The target is a YolD-like family protein from Paenibacillus macquariensis.

Target sequence: MNAVPKPSGKKSTVSRPKRDDFELEELAEKIGEAKESSKRLRFVVWRNNDLIEGIVTELEPATQRVHIQTRDNGLLKILFIDILRADNIE

Starting nanobody (both chains are numbered sequentially): QVQLQESGGGLVQAGGSLRLSCAASGGTFSKLTMGWFRQAPGKEREFVAASGRTGLVIYYADSVRGRFTISRDNAKNTVYLEMNSLKPEDTAVYYCAASGLRLSRDMKPGSVDFWGQGTQVTVSS

Backbone model:
Amino acid sequence: MNAVPKPSGKKSTVSRPKRDDFELEELAEKIGEAKESSKRLRFVVWRNNDLIEGIVTELEPATQRVHIQTRDNGLLKILFIDILRADNIE
Amino acid sequence: QVQLQESGGGLVQAGGSLRLSCAASGGTFSKLTMGWFRQAPGKEREFVAASGRTGLVIYYADSVRGRFTISRDNAKNTVYLEMNSLKPEDTAVYYCAASGLRLSRDMKPGSVDFWGQGTQVTVSS
């Protein structure tokens, strides 16, 4: 009896890109500024092929999480170090 | 112009916990990198912990990593240092520090723009 392997979404095998202290602080400041202005951002998240778009509603430093309210998929809580880039939405 | 006031110091037994607070006034707190330094008698002031403006980027000295937690509340213009598993070698005057410069791993006393007056922490064996 042979089972046919199901295709599955593969996670990237690429290690999380290293960012130096300056790059991480720049990203954190952009996220903080977007929270204060309630601007929507587009996030690239490590090991997630879909872009995440939403408004930053809360920064949770104790857990290092950024809370993102999306239009369609509710509130997401994403580890800051996993956010690779945050872009303005035109 | 920025004024920093520490509180929460005191005497505590080894293995105990203590929470320091530092209230800031006279400036724009959300634009400041905040940190904690400490100075034991006869020693140079040494870095303990620092938090970037958002609280998302944080560094600790190796000697306190895993035991101490820095946090900040920009709405209250306050930075905290939660100290757990305290050891006699943690005995020092703890100073709140603020800088207008971006956070770097190697925050040195010379990069600090504003200092608090210090609060004594004494850990008895």

No experiment stands behind these structures or binding outcomes; all are computed predictions.

## Round 1: R53->K, L56->Y, Y59->D

All three substitutions fall in the binder's CDR2 loop. R53 forms a salt bridge with target E29, L56 rests against target A28, L59, V66 and F80, and Y59 hydrogen-bonds to target D21.

This variant is predicted to bind more strongly than the starting design and becomes the parent sequence. K53 keeps the salt bridge. Y56 retains the leucine's contacts, reaches target E60, P61, Q64 and R65, and hydrogen-bonds to the backbone of E60 and R65. D59, however, puts a negative charge beside target D21, which loses its salt bridge to binder R105. The ring's wider reach may outweigh these costs, though no substitution is tested alone.

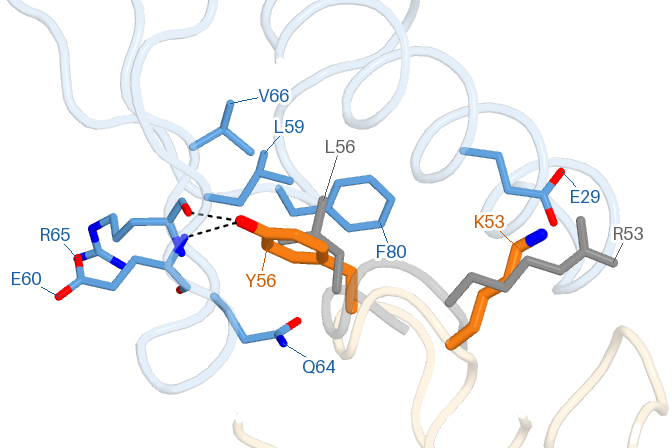
L56->Y and R53->K near target E29, L59, E60, R65 and F80, with old side chains gray, new ones orange and target residues blue. The close-ups each come from a single predicted structure, whose polar contacts are dashed; the text follows the consensus of the predictions, so the two can differ.

## Round 2: G55->K, Y56->R, L103->Y

The backbone of binder G55 hydrogen-bonds to target Q64, Y56 covers the patch around target V66, and L103, in CDR3, lies against target F22 and E25.

Swapped into the parent sequence, these substitutions severely impair predicted binding. No reliable bound arrangement emerges. Replacing a ring with a charged chain on a largely nonpolar patch is one plausible cause.

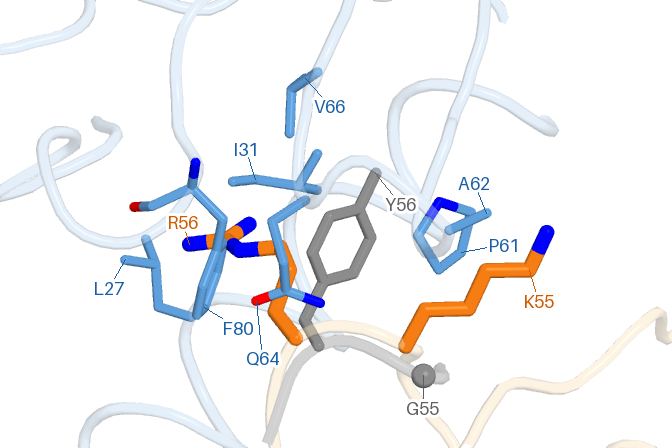
Y56->R and G55->K, overlaid on the parent's pose near target P61, Q64, V66 and F80.

## Round 3: T54->M

Binder T54 sits against A28 and E29 on a target helix.

Upon T54->M, the complex is predicted to form far less readily. The binder cannot be placed with confidence, perhaps because methionine is too long for the space beside the helix.

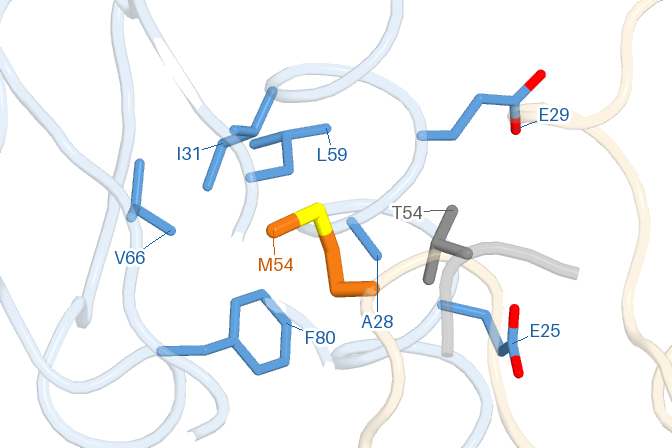
T54->M near target E25, A28, E29 and L59.

## Round 4: G55->W, D59->N

Binder G55 bonds through its backbone to target Q64, while D59 faces the like charge of target D21.

Relative to the parent sequence, predicted binding deteriorates sharply, and the bound geometry becomes uncertain. Asparagine should relieve the repulsion, so suspicion falls on the bulky tryptophan replacing glycine.

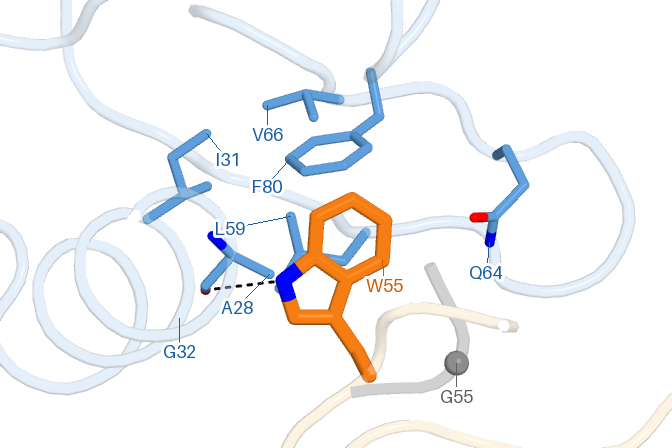
G55->W near target A28, L59, Q64 and F80.

## Round 5: D59->E, R102->L, R105->L

Binder D59 lies near target D21. In CDR3, R102 contacts target F22 and pairs with E29, and R105 leans on target D21.

Introduced together, these substitutions leave the predicted affinity badly compromised. E59 touches D21 but still shares its charge, L102 makes no lasting contact, and L105 only grazes D21. Removing two positive charges probably suits this acidic surface poorly.

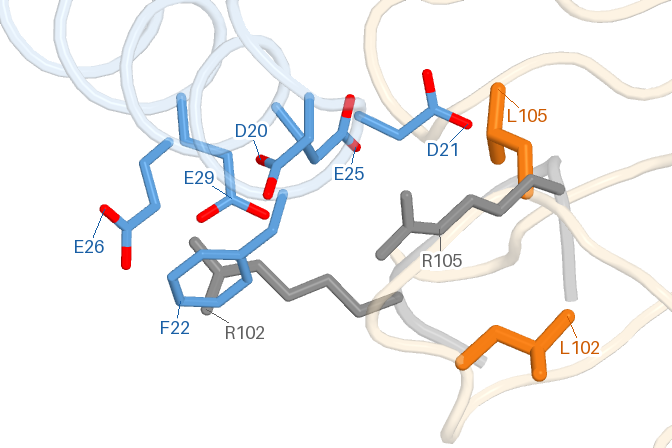
R102->L and R105->L near target D21, F22, E26 and E29.

## Round 6: T54->I, Y56->F

Binder T54 contacts target A28 and E29, and the Y56 hydroxyl bonds to the target backbone at E60 and R65.

The variant is about equal in predicted binding to the parent sequence, which is retained. I54 still meets A28, and F56 preserves the ring's packing without the hydroxyl bonds. Isoleucine may be tolerated because it is branched like threonine.

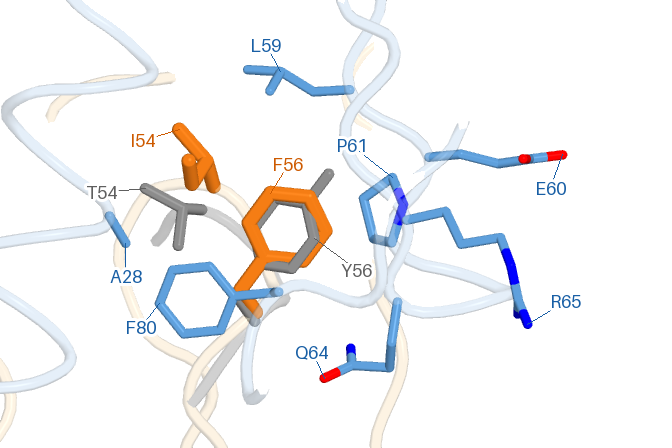
Y56->F and T54->I near target A28, L59, P61 and F80.

## Round 7: G52->T, G55->I

Of these two CDR2 glycines, G52 brushes target E25 and G55 hydrogen-bonds to target Q64.

Placed in the parent sequence, the pair greatly impairs modelled binding, leaving no dependable pose. Branched side chains may crowd the loop or forbid backbone angles that glycine allows.

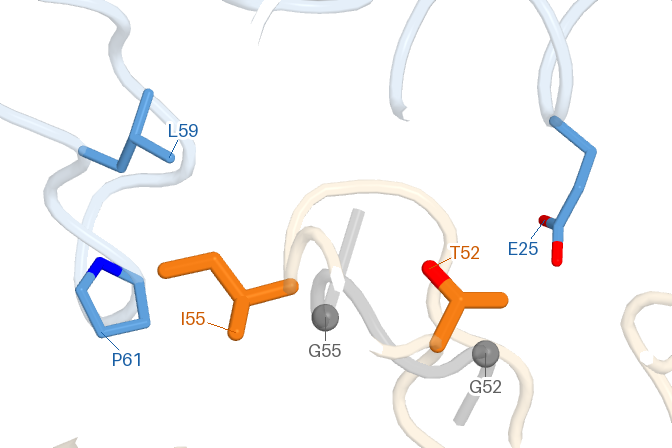
G55->I and G52->T near target E25, L59 and P61.

## Round 8: R102->Q

Binder R102 lies against target F22 and forms a salt bridge with E29.

Upon R102->Q, the complex is expected to form much less readily. Its geometry is unresolved, but glutamine is polar and uncharged, so this lone substitution suggests that arginine's charge, and perhaps its reach, matters beside the acidic helix.

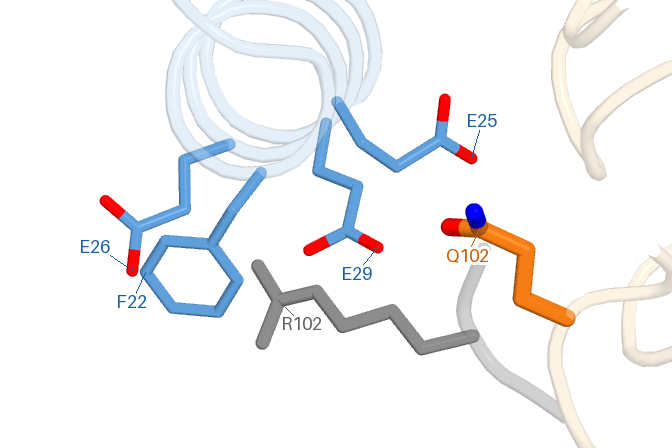
R102->Q, overlaid on the parent's pose near target F22, E25, E26 and E29.

## Round 9: I58->Q, L103->D

Binder I58 just reaches target Q64, and L103 contacts target F22 and E25.

Against the parent sequence, computed binding deteriorates greatly, with no convincing placement of the binder. Target D21 and E25 may repel the new aspartate, although its effect cannot be separated from that of Q58.

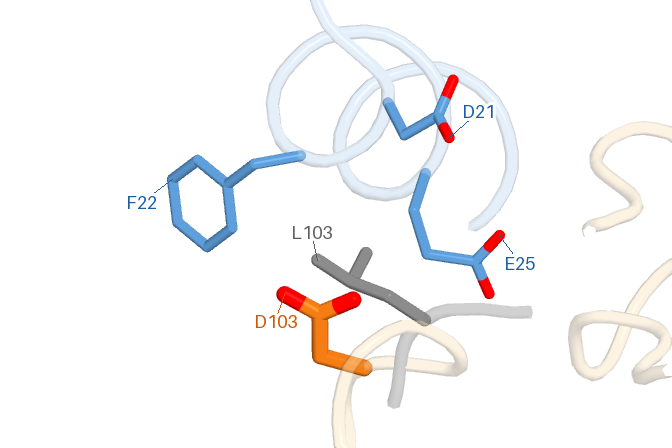
L103->D near target D21, F22 and E25.

## Round 10: D59->T, G100->R

Binder D59 still sits close to the negative charge of target D21. G100, in CDR3, has no stable target contact.

Introduced into the binder, these substitutions give a much improved predicted affinity, and the variant becomes the parent sequence. T59 only skims D21, and R100 finds no steady partner. Binder K53 and Y56 gain backbone hydrogen bonds to target E25 and Q64, respectively, and V57 regains contact with target F80, while a few contacts lapse, including the G55 bond to Q64. Relief of repulsion and a more positive binder could both contribute.

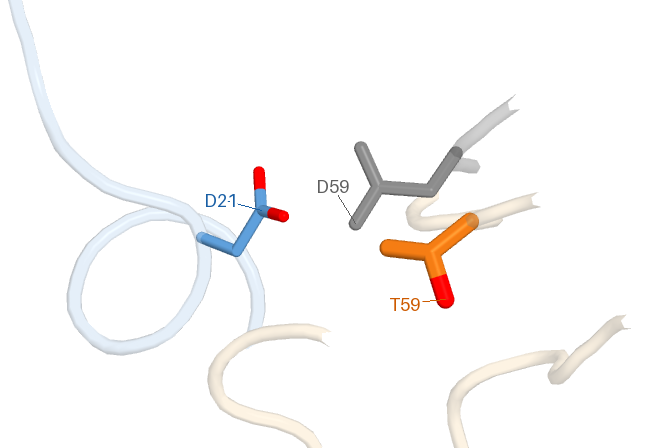
D59->T beside target D21.

## Round 11: T54->D, L103->N

Binder T54 now lightly touches target E25, A28, G32, L59 and P61, while L103 skirts target D21, F22 and E25.

This variant is predicted to be a far weaker binder than the parent sequence. N103 settles against target D21, but binder K53 loses its backbone bond to E25 and its packing against E29, and V57 leaves target F80. An aspartate near target E29 plausibly unsettles CDR2.

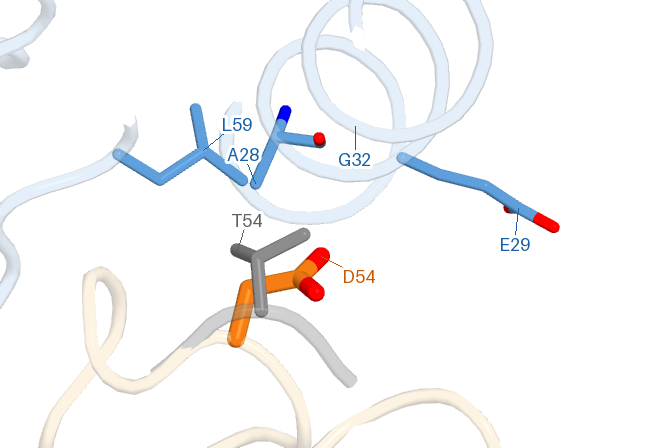
T54->D near target A28, E29, G32 and L59.

## Round 12: Y56->D

Binder Y56 spans target A28, L59, E60, P61, Q64, R65, V66 and F80.

Swapped into the parent sequence, aspartate drastically impairs predicted binding, and no trustworthy pose remains. A short, charged side chain probably cannot replace the ring's packing and is costly to bury.

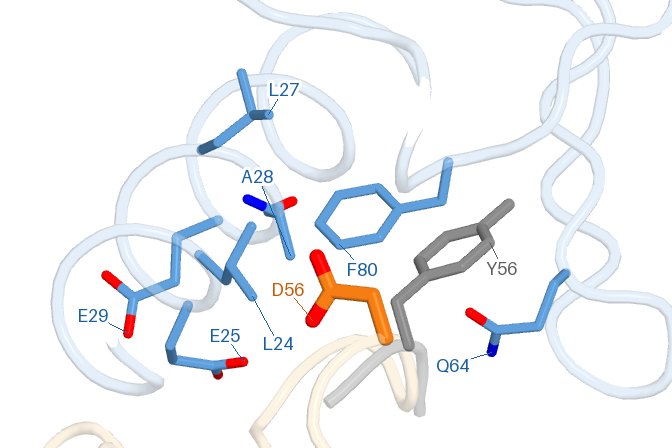
Y56->D, overlaid on the parent's pose near target E25, A28, Q64 and F80.

## Round 13: I58->T

Binder I58, in CDR2, now makes no persistent contact with the target.

Upon I58->T, the complex is predicted to form more readily, and this variant becomes the parent sequence. T58 makes no persistent contact either, so the contacts do not explain the gain.

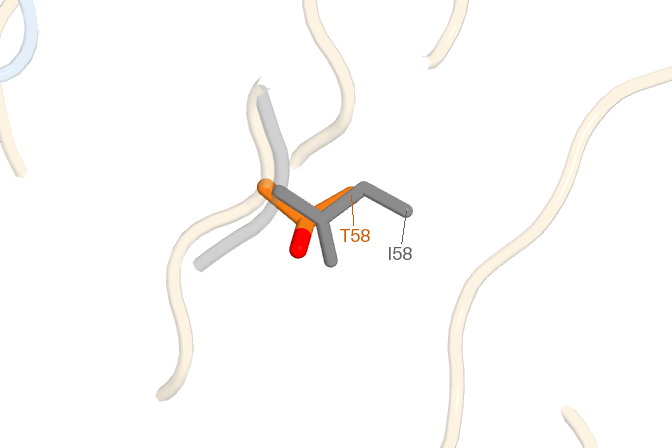
I58->T, with no target residue close enough to be drawn.

## Round 14: G55->K

Binder G55 makes only glancing contact with target P61 and Q64.

Relative to the parent sequence, predicted binding deteriorates steeply, and the binder has no well-defined position. This isolates a cost at position 55. Since the tryptophan and isoleucine variants fare similarly, the loop probably needs glycine's small size or backbone freedom.

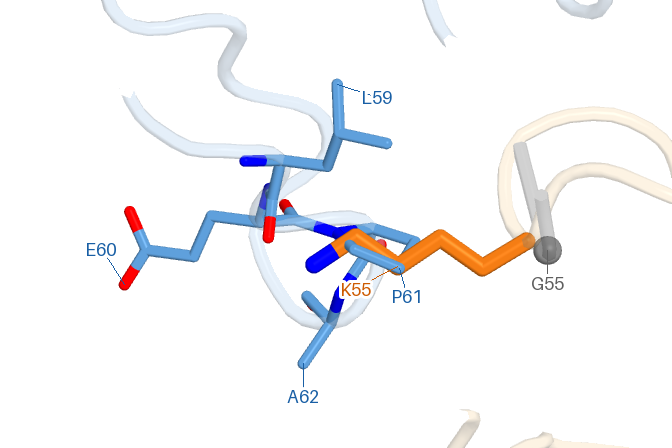
G55->K, overlaid on the parent's pose near target L59, E60, P61 and A62.

## Round 15: Y56->F

Binder Y56 lays its ring on the patch around target V66 and bonds its hydroxyl to the backbone of target E60 and R65.

Introduced alone, phenylalanine leaves the predicted affinity roughly conserved, and the parent sequence keeps tyrosine. F56 holds the same packing partners and the backbone bond to target Q64. As in round 6, the ring appears to matter more than the lost hydroxyl bonds.

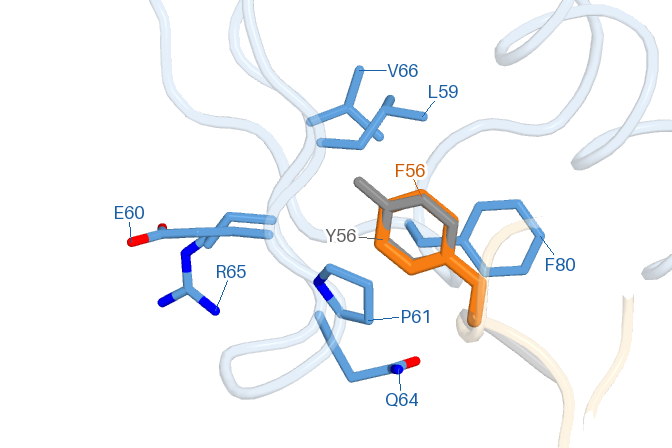
Y56->F near target L59, E60, R65, V66 and F80.

## Round 16: G52->R

Binder G52 lies at the edge of contact with target E25.

The G52->R variant is a much weaker predicted binder than the parent sequence. R52 packs against E25, and binder T54 and T59 gain hydrogen bonds. However, Y56 loses its bond to target Q64, V57 leaves F80, and R102 leaves F22. Added bulk seems to displace useful contacts even when the charge suits the target.

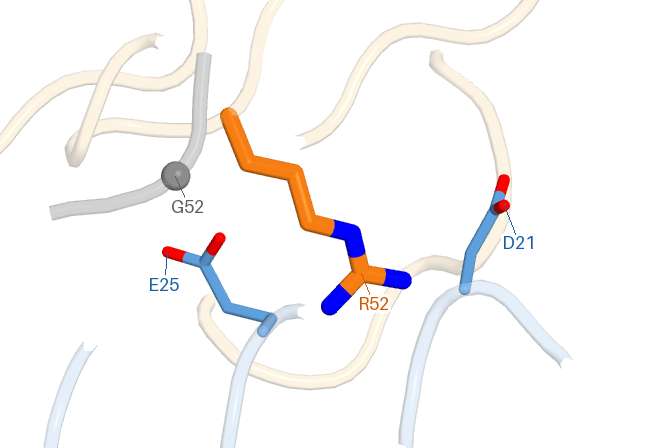
G52->R near target D21 and E25.

## Round 17: Y56->V, R102->M

Binder Y56 covers its broad patch, while R102 runs along target F22 and E25 and forms salt bridges with E26 and E29.

Swapped into the parent sequence, the two substitutions strongly impair modelled binding. V56 reaches only target P61 and F80. M102 still contacts F22, E26 and E29 but cannot form salt bridges. Both losses probably contribute.

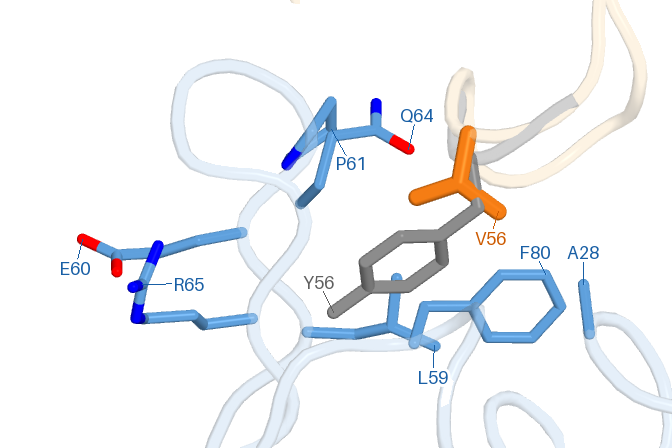
Y56->V near target A28, L59, P61 and F80.

## Round 18: G52->Y, Y56->I, L103->M

Binder G52 brushes target E25, Y56 stretches from target A28 to P61, and L103 grazes target D21, F22 and E25.

With these substitutions, the complex is predicted to form far less readily. Y52 rests on E25, but I56 packs against only target Q64 and F80, and M103 has no steady partner. Binder K53 and R102 also lose their packing against target E29. Crowding at position 52 and the missing ring at 56 are likely causes.

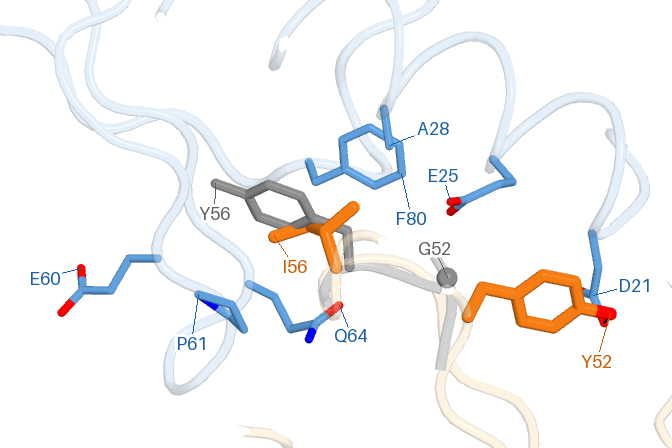
Y56->I and G52->Y near target E25, A28, Q64 and F80.

## The resulting design

The best design comes from round 13. It carries R53->K, L56->Y, I58->T, Y59->T (by way of aspartate) and G100->R. It is predicted to bind far better than the starting nanobody, with a confidently modelled interface.

Final sequence: QVQLQESGGGLVQAGGSLRLSCAASGGTFSKLTMGWFRQAPGKEREFVAASGKTGYVTTYADSVRGRFTISRDNAKNTVYLEMNSLKPEDTAVYYCAASRLRLSRDMKPGSVDFWGQGTQVTVSS

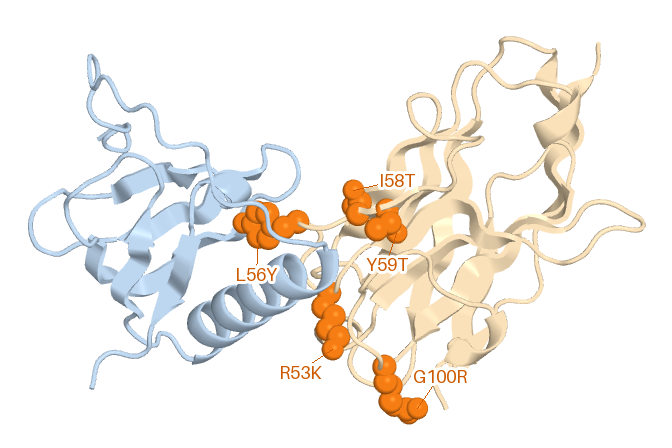
The whole final complex, with the target pale blue, the binder pale orange and side chains that differ from the start as orange spheres.

The predictions favor an aromatic ring, tyrosine or phenylalanine, at binder position 56 to cover the patch around target A28, L59, P61, V66 and F80. Beside it, V57 adds nonpolar packing against target L24 and F80. They also favor positive side chains facing the acidic helix: K53 pairs with target E29, and R102 with E26 and E29, while R102 and S104 both contact target F22. Threonine is favored at 58, for reasons the contacts do not reveal, and T59 and R100 are favored as a pair.

The predictions further support keeping glycine at binder positions 52 and 55 and a compact, branched residue at 54. They argue against small or charged replacements at 56, neutral ones at 102 and, less certainly, acidic side chains at 54, 59 or 103, near the target's own negative charges.